# Side-chain changes in a minibinder against a Cellulomonas HIRAN domain protein

A phenylalanine on a β-strand, with several valines nearby, marks the site considered here on a HIRAN domain-containing protein from Cellulomonas. Helices and loops supply the rest of the surface.

Target sequence: MQALVADGFLAAEAPALQTSIVAALDVRERAVPQPLRAELHVDRGAGDRLVLSWRNVVVGFVPPDRVAALAAQLPDRKAVVVVPGVVHPSGDIWRVWVGEEPADGFPAAPEGLDTLPVPEPTIAGLPIKLLRDRDADPHA

Starting minibinder, 70 residues: GISLAEFREEALDIMERYYRRYRREGDPDITKNVYRDTLKEIAREYPPAFVGYFAENFPDFMRELRRRLQ

In silico complex, binder last:
């Protein structure tokens, strides 16, 4: 089941989901960051939100102003549709572009796209704080 | 809506189910896969604010899970 994205856009909340995005990358992709063509899965989340997944991990959300057009292409509440995308480096993090790769490079994130707090770095899915007491107090 | 305290309990229950499954299966990446699958379930069932809360506080959730499993 494929859906169309007429005007591409950045997935929301990528900074909060870096652990998830990085977990989906293989060793070579982490070592040599570059844009990666992606098959993105879109399914319904709670309320009116749409969830974006790549390689079976949550990588972002469809921004509120793009939900209606994409949700109209889901045949039912349990449907999962596939859209093309690009997982790409953006400064110090990874971001996810939904739609065909833009000819002029990836735009900066619009104001208000990323609203969620950014988690602390982890090692092997474990927080660095919990694995090492580098910056933790003795109660950690 | 539910309270943060209620959410924490529900998220820990989800985490424990995945943790016990993957431990039983001998999964070499238990913590990573618990995060992945719990986050995916939370994203489907709860508003994005709870998704963000879980992601931000995953270390605290893991610490509590380890305590419960002892």
């Amino acid at each position: 089941m494929q859906a169309l994205v007429a005007d591409g856009f950045l997935a929301a909340e990528a900074p909060a989901l870096q652990t998830s995005i990085v977990a989906a990358l293989d060793v070579r992709e982490r070592a040599v960051p570059q844009p990666l063509r992606a098959e993105l899965h879109v399914d319904r989340g709670a309320g009116d939100r749409l969830v974006l997944s790549w390689r079976n991990v949550v990588v972002g959300f469809v921004p509120p102003d793009r939900v209606a057009a994409l949700a109209a292409q889901l045949p039912d509440r349990k449907a999962v549709v596939v859209v093309p995308g690009v997982v790409h480096p953006s400064g110090d993090i990874w971001r996810v572009w939904v739609g065909e790769e833009p000819a002029d490079g990836f735009p900066a994130a619009p104001e208000g796209l990323d609203t969620l707090p950014v988690p602390e770095p982890t090692i092997a899915g474990l927080p660095i704080k919990l694995l090492r007491d580098r910056d933790a107090d003795p109660h950690a | 809506g539910i309270s943060l305290a209620e959410f924490r309990e529900e998220a820990l229950d989800i985490m424990e189910r995945y943790y016990r499954r993957y431990r039983r299966e001998g999964d070499p990446d238990i913590t990573k896969n618990v995060y992945r699958d719990t986050l995916k379930e939370i994203a489907r069932e709860y508003p994005p604010a709870f998704v963000g809360y879980f992601a931000e506080n995953f270390p605290d959730f893991m610490r509590e899970l380890r305590r419960r499993l002892q």

All structures and binding effects described here are predicted by computation, and none has been measured.

In the starting model, binder helix 2 runs from the target's Thr19, Ser20 and Ala23 across its Val51, Val57 and Val58, while binder helix 3 meets target Phe61. Each candidate makes one change to the baseline, the best design up to that point.

## 1. A43R

Predicted affinity decreases sharply with A43R. Binder Ala43, in helix 2, rests against target Val51 and Val58, whereas the arginine variant cannot be placed reliably. A long, charged side chain probably finds neither room nor solvation between the helix and these valines.

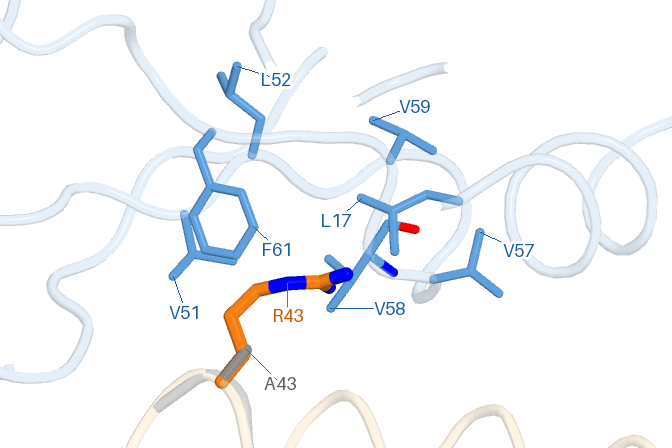
A43R laid onto the earlier design's pose, with the old side chain gray, the new one orange and target residues, including Val51, Val58 and Phe61, blue. In every panel, a dashed line is a polar contact in that particular model; the text goes by what most predictions agree on, which may be fewer bonds.

## 2. Y46R

Y46R leaves predicted binding about unchanged and is not kept. In this binder loop, tyrosine and arginine alike only graze target Ala46, so there seems to be little to gain or lose. Binder Pro59 parts from target Pro127 at no evident cost.

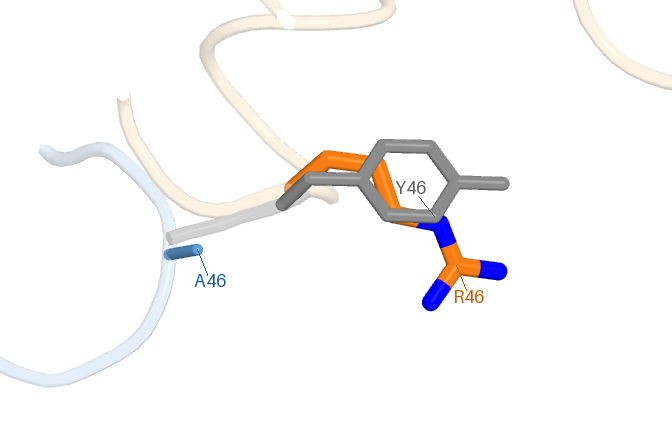
Y46R beside target Ala46.

## 3. P48Y

The P48Y candidate ranks lower than the baseline. Binder Pro48, at the start of helix 3, lies against target Arg49 and Phe61. Tyrosine keeps both partners, reaches target Leu116 and hydrogen-bonds to Glu13, but the binder shifts and its Pro59 loses target Pro127. The added contacts apparently do not make up for the fit of proline, a compact residue well suited to beginning a helix.

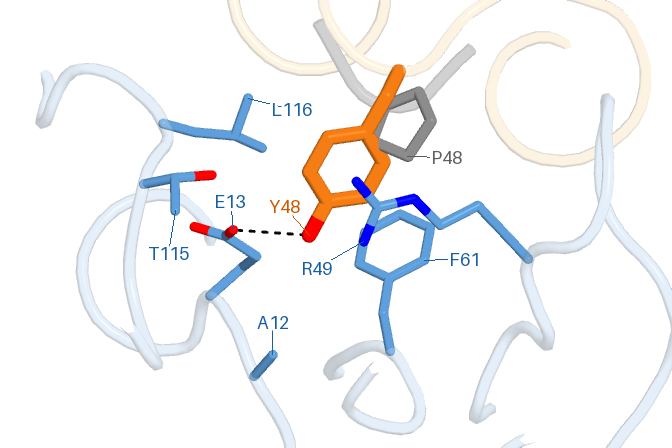
P48Y with target Glu13, Arg49, Phe61 and Leu116.

## 4. P48W

P48W is predicted to be strongly deleterious. Where the binder's proline meets target Arg49 and Phe61, tryptophan yields no dependable model of the complex. Together with the tyrosine result, this suggests that the penalty grows with ring size.

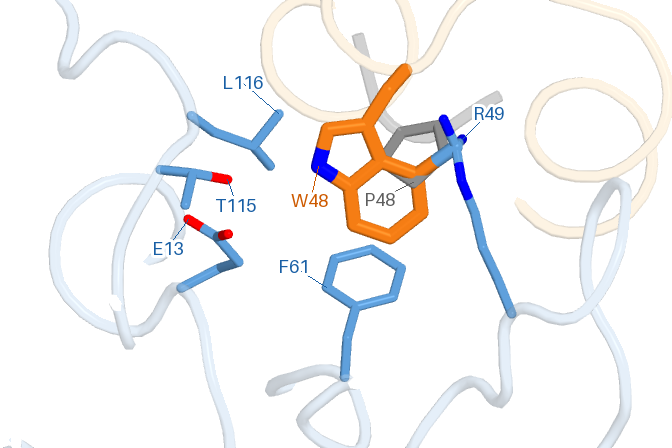
P48W among target Glu13, Arg49, Phe61 and Leu116.

## 5. A43L

With A43L, predicted binding is greatly reduced. The fit of binder Ala43 against target Val51 and Val58 gives way to an uncertain placement. Leucine suits valines chemically yet fares as badly as arginine, which points to size as the likely constraint.

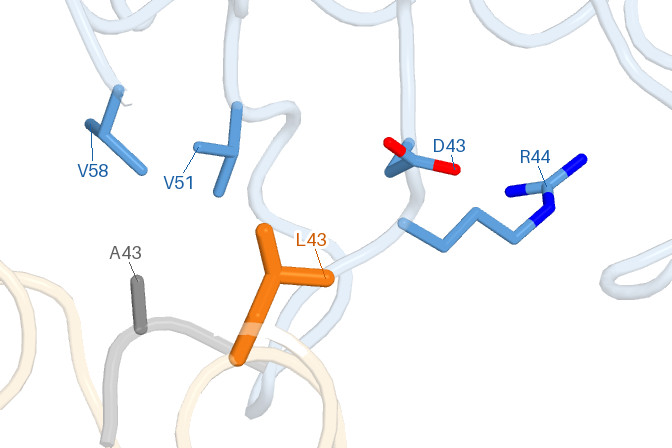
A43L with target Asp43, Arg44, Val51 and Val58.

## 6. R36N

R36N is predicted to be roughly neutral, so the baseline stands. Binder Arg36, in helix 2, lies along target Asn56 and Val57, which the shorter asparagine hardly reaches. The binder moves, its Tyr35 gains a hydrogen bond to target Ser20, and its Pro59 leaves target Pro127. These gains and losses may cancel.

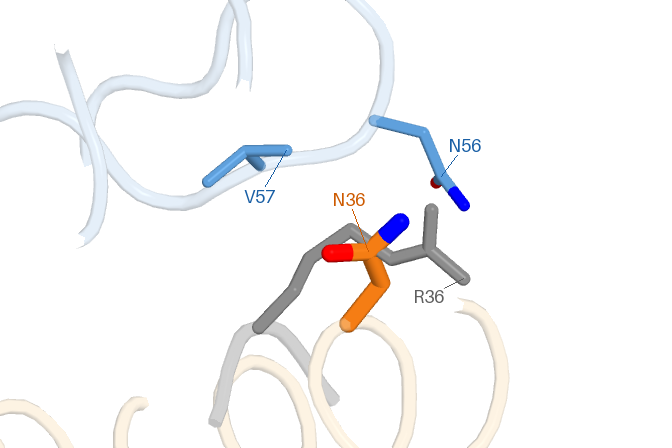
R36N next to target Asn56 and Val57.

## 7. R23A

The predicted effect of R23A is negative. Neither arginine nor alanine makes a consistent target contact from this position in binder helix 1, so the contacts do not explain the result.

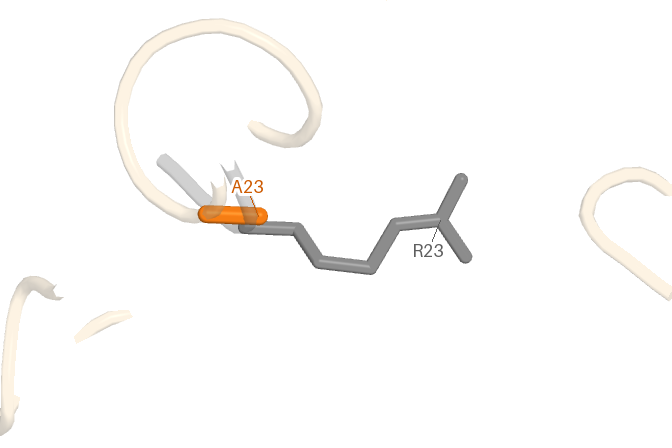
R23A, with no target residue near enough to be drawn.

## 8. K40A

Predicted affinity decreases with K40A. Binder Lys40, in helix 2, hydrogen-bonds to target Asn56 and leans on Val58; with alanine, the binding arrangement becomes uncertain. Lysine offers a polar tip on a long nonpolar stem, and removing both plausibly takes support from this part of the helix.

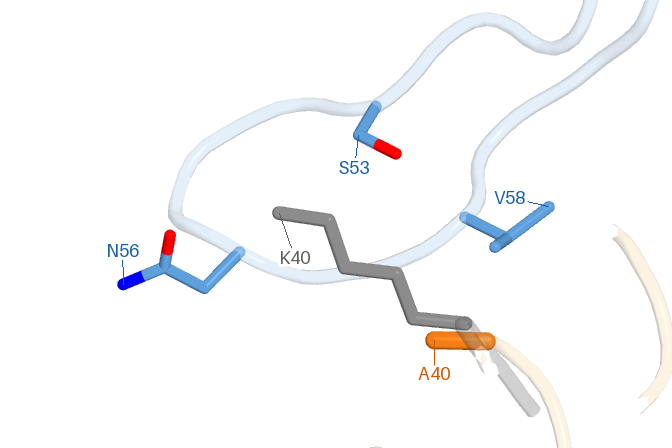
K40A with target Ser53, Asn56 and Val58.

## 9. R36M

R36M ranks about level with the baseline and is not adopted. Methionine preserves the contacts of binder Arg36 with target Asn56 and Val57, suggesting that the charge is dispensable. As the binder shifts, its Tyr35 hydrogen-bonds to the backbone of target Ser20 and its Ala43 forms a backbone hydrogen bond with target Ala46. Binder Lys32 no longer packs against target Ala23.

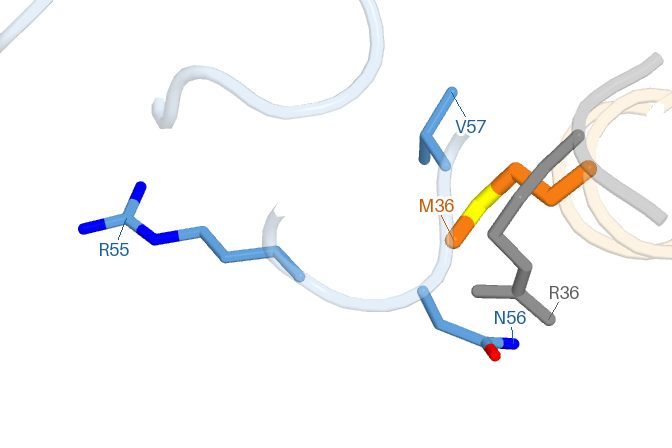
R36M alongside target Arg55, Asn56 and Val57.

## 10. R36H

Predicted binding is reduced by R36H. Of arginine's two target partners, histidine keeps Val57 and drops Asn56. The binder is displaced, losing the hydrogen bond from its Lys32 to the backbone of target Ala23, as well as its Pro59 contact. Since asparagine and methionine are tolerated, the rigid ring may be the difficulty.

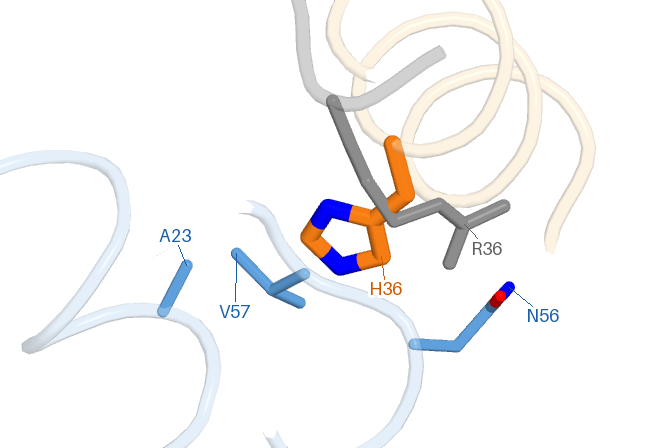
R36H with target Ala23, Asn56 and Val57.

## 11. K32Y

Predicted affinity increases with K32Y, which becomes the baseline. Binder Lys32, in helix 2, touches target Ala23 and hydrogen-bonds to its backbone. Tyrosine gives up that bond and lies against both Ala23 and target Arg132. The binder resettles, gaining a backbone hydrogen bond between its Ala43 and target Ala46 while its Pro59 leaves target Pro127. The broad ring may cover this patch better than a flexible lysine does.

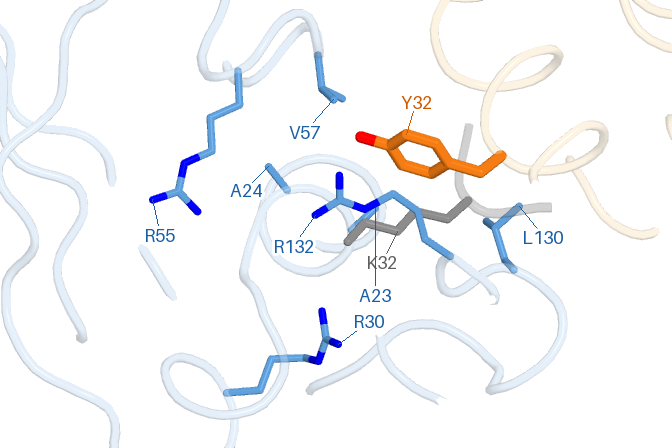
K32Y with target residues including Ala23, Val57 and Arg132.

## 12. Y32W

Against the new baseline, Y32W is predicted to be about neutral. Tryptophan keeps target Ala23 and exchanges Arg132 for Val57 and Lys129, while a shift brings binder Tyr35 and Phe58 onto target Ile128. Either aromatic appears to fit, with no clear advantage for the larger one. The binder retains Tyr32.

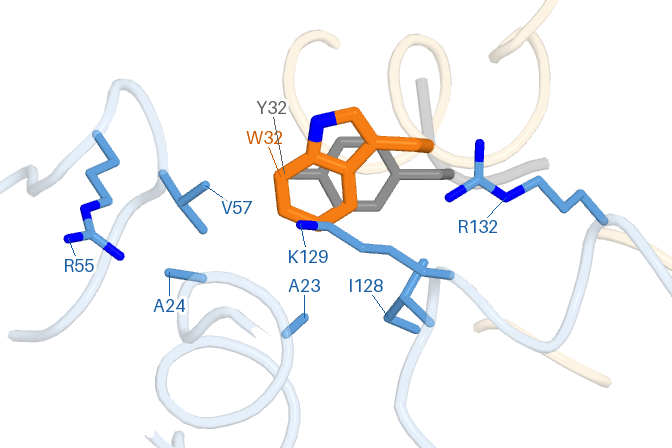
Y32W with target Ala23, Val57, Ile128, Lys129 and Arg132.

## 13. Y35T

Y35T has a strongly negative predicted effect. In the baseline, Tyr35 of binder helix 2 sits against target Ser20 and hydrogen-bonds to both its side chain and its backbone. The threonine variant has no reliable placement. Threonine also carries a hydroxyl, but it is probably too short to span the gap, and its β-branching is less favorable in a helix.

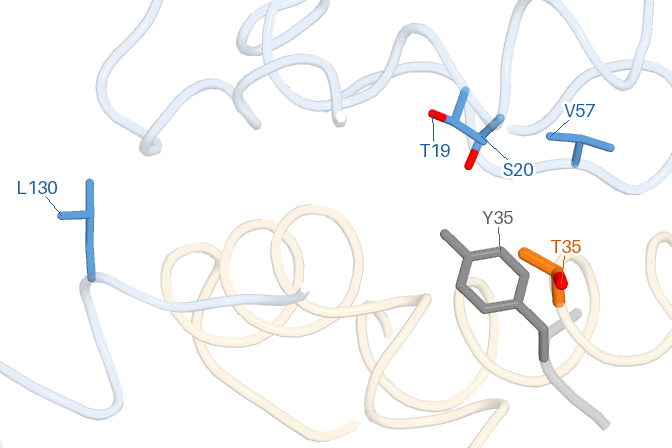
Y35T with target Thr19, Ser20, Val57 and Leu130.

## 14. L39V

The L39V candidate ranks far lower. Binder Leu39, in helix 2, meets target Val58, and with valine no well-defined complex emerges. Hydrophobicity alone seems insufficient: valine likely lacks leucine's reach, and it too branches close to the helix backbone.

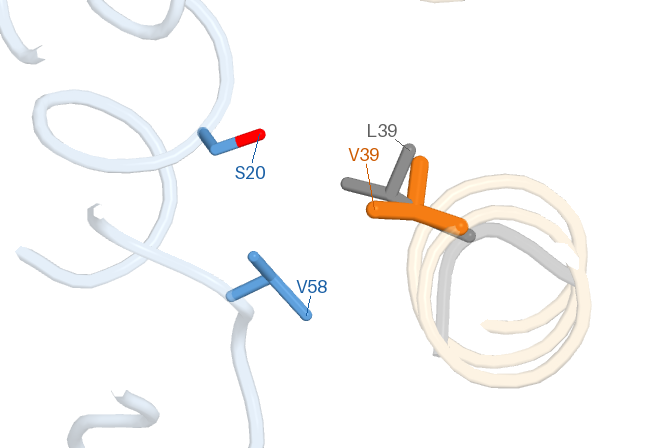
L39V near target Ser20 and Val58.

## 15. V51D

V51D greatly decreases predicted affinity. Binder Val51, in helix 3, presses against target Phe61, while the aspartate variant cannot be positioned with confidence. Burying a carboxylate against a nonpolar ring would strip away its water with little compensation, a likely source of the penalty.

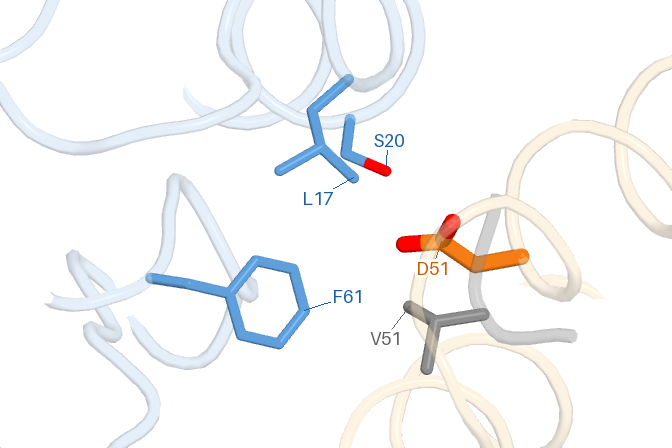
V51D with target Leu17, Ser20 and Phe61.

## 16. D29N

D29N is predicted to be beneficial and is carried forward, giving K32Y+D29N. Asp29, in a binder loop, only brushes target Arg132, Asp133 and Arg134, and asparagine has no lasting target contact. Binder Lys40 also loses its hydrogen bond to target Asn56. The contacts do not account for the gain, though they suggest that this hydrogen bond is not essential.

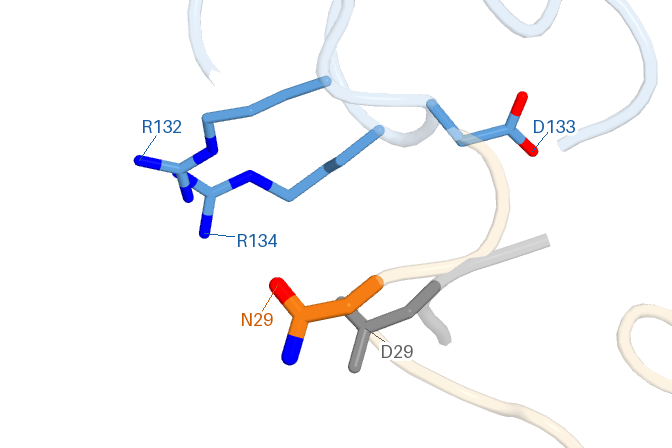
D29N with target Arg132, Asp133 and Arg134.

## 17. E56R

Predicted binding is improved by E56R, and the baseline becomes K32Y+D29N+E56R. Binder Glu56, in helix 3, contacts target Pro119, whereas arginine covers both Pro117 and Pro119. Binder Tyr32 additionally reaches target Val57. Prolines carry no charge, so the benefit may come from laying a longer side chain along this loop.

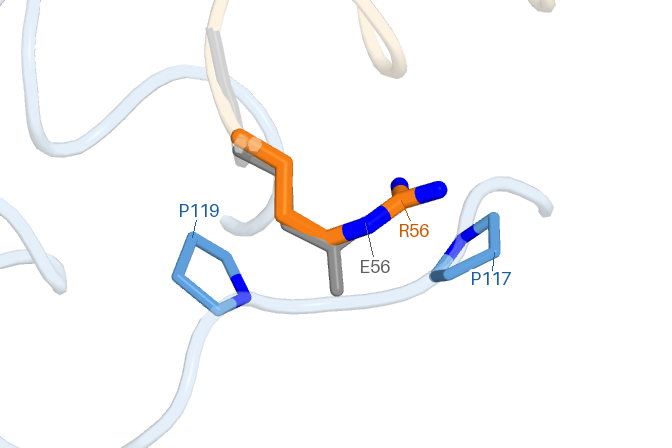
E56R beside target Pro117 and Pro119.

## 18. P47E

With P47E, predicted binding is essentially unchanged, and proline stays. Pro47, in the binder loop before helix 3, makes only glancing contact with target Ala46 and Arg49. Glutamate forms a salt bridge with that arginine, but the cost of desolvating the charges or loosening the loop may offset it.

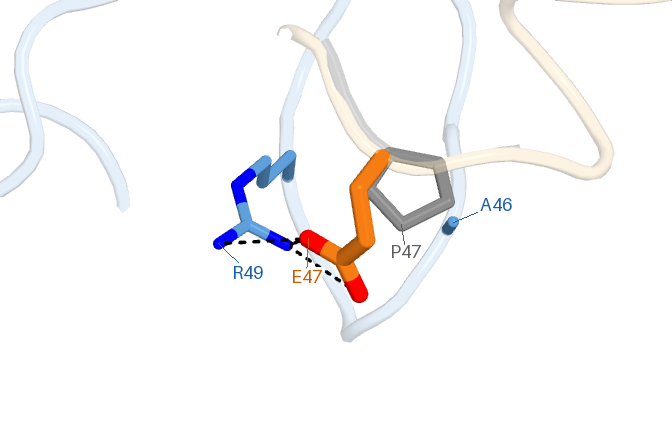
P47E with target Ala46 and Arg49.

## 19. R44Y

R44Y ranks lower and is not kept. Binder Arg44, in helix 2, forms a salt bridge with target Asp43 and a backbone hydrogen bond with target Ala46. Tyrosine preserves only the backbone bond, and binder Tyr32 loses target Val57. The missing charge pair is the most likely cause.

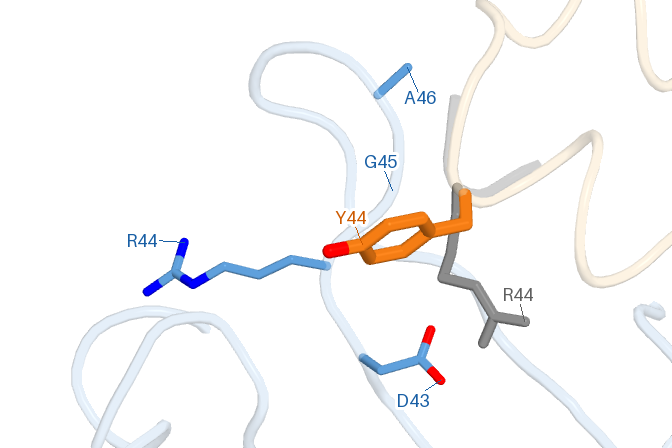
R44Y with target Asp43, Arg44, Gly45 and Ala46.

## The best design

The best design overall is K32Y+D29N+E56R. It ranks far higher than the start, and its interface is predicted with confidence.

Final sequence: GISLAEFREEALDIMERYYRRYRREGDPNITYNVYRDTLKEIAREYPPAFVGYFARNFPDFMRELRRRLQ

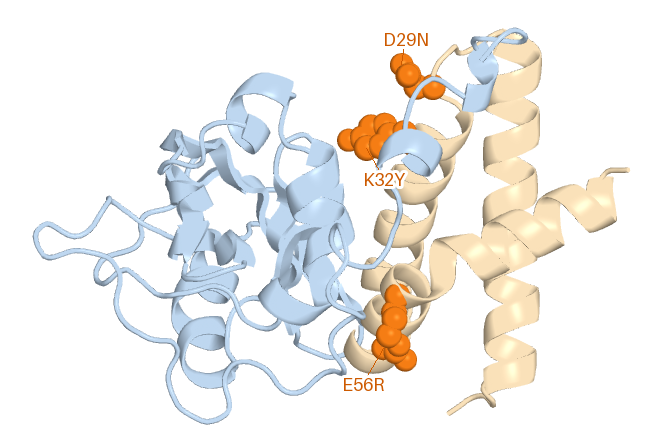
The whole final complex, with the target pale blue, the binder pale orange and the side chains changed by K32Y+D29N+E56R as orange spheres.

## What the target wants from a binder

The predictions favor closely sized nonpolar side chains over the target's strands. Binder Leu39 reaches target Val58, a small binder Ala43 fits against target Val51 and Val58, and binder Pro48 and Val51 meet target Phe61.

Around that core, they favor binder Tyr35 hydrogen-bonding to target Ser20, an aromatic at binder position 32 over target Ala23, binder Arg44 paired with target Asp43, and binder Arg56 along target Pro117 and Pro119. In the binder, lysine is preferred to alanine at 40, and Asn29 and Arg23 are favored for reasons the contacts leave open. The final model also places binder Thr31 and Phe58 against target Leu131 and pairs binder Arg66 with target Asp135, though no candidate tests these positions.

The binder tolerates asparagine or methionine at 36, arginine at 46 and glutamate at 47. The changes to avoid are added bulk at 43 or 48, short β-branched residues at 35 or 39, aspartate at 51, histidine at 36 and loss of the salt bridge at 44. An extra contact or salt bridge does not in itself increase predicted affinity.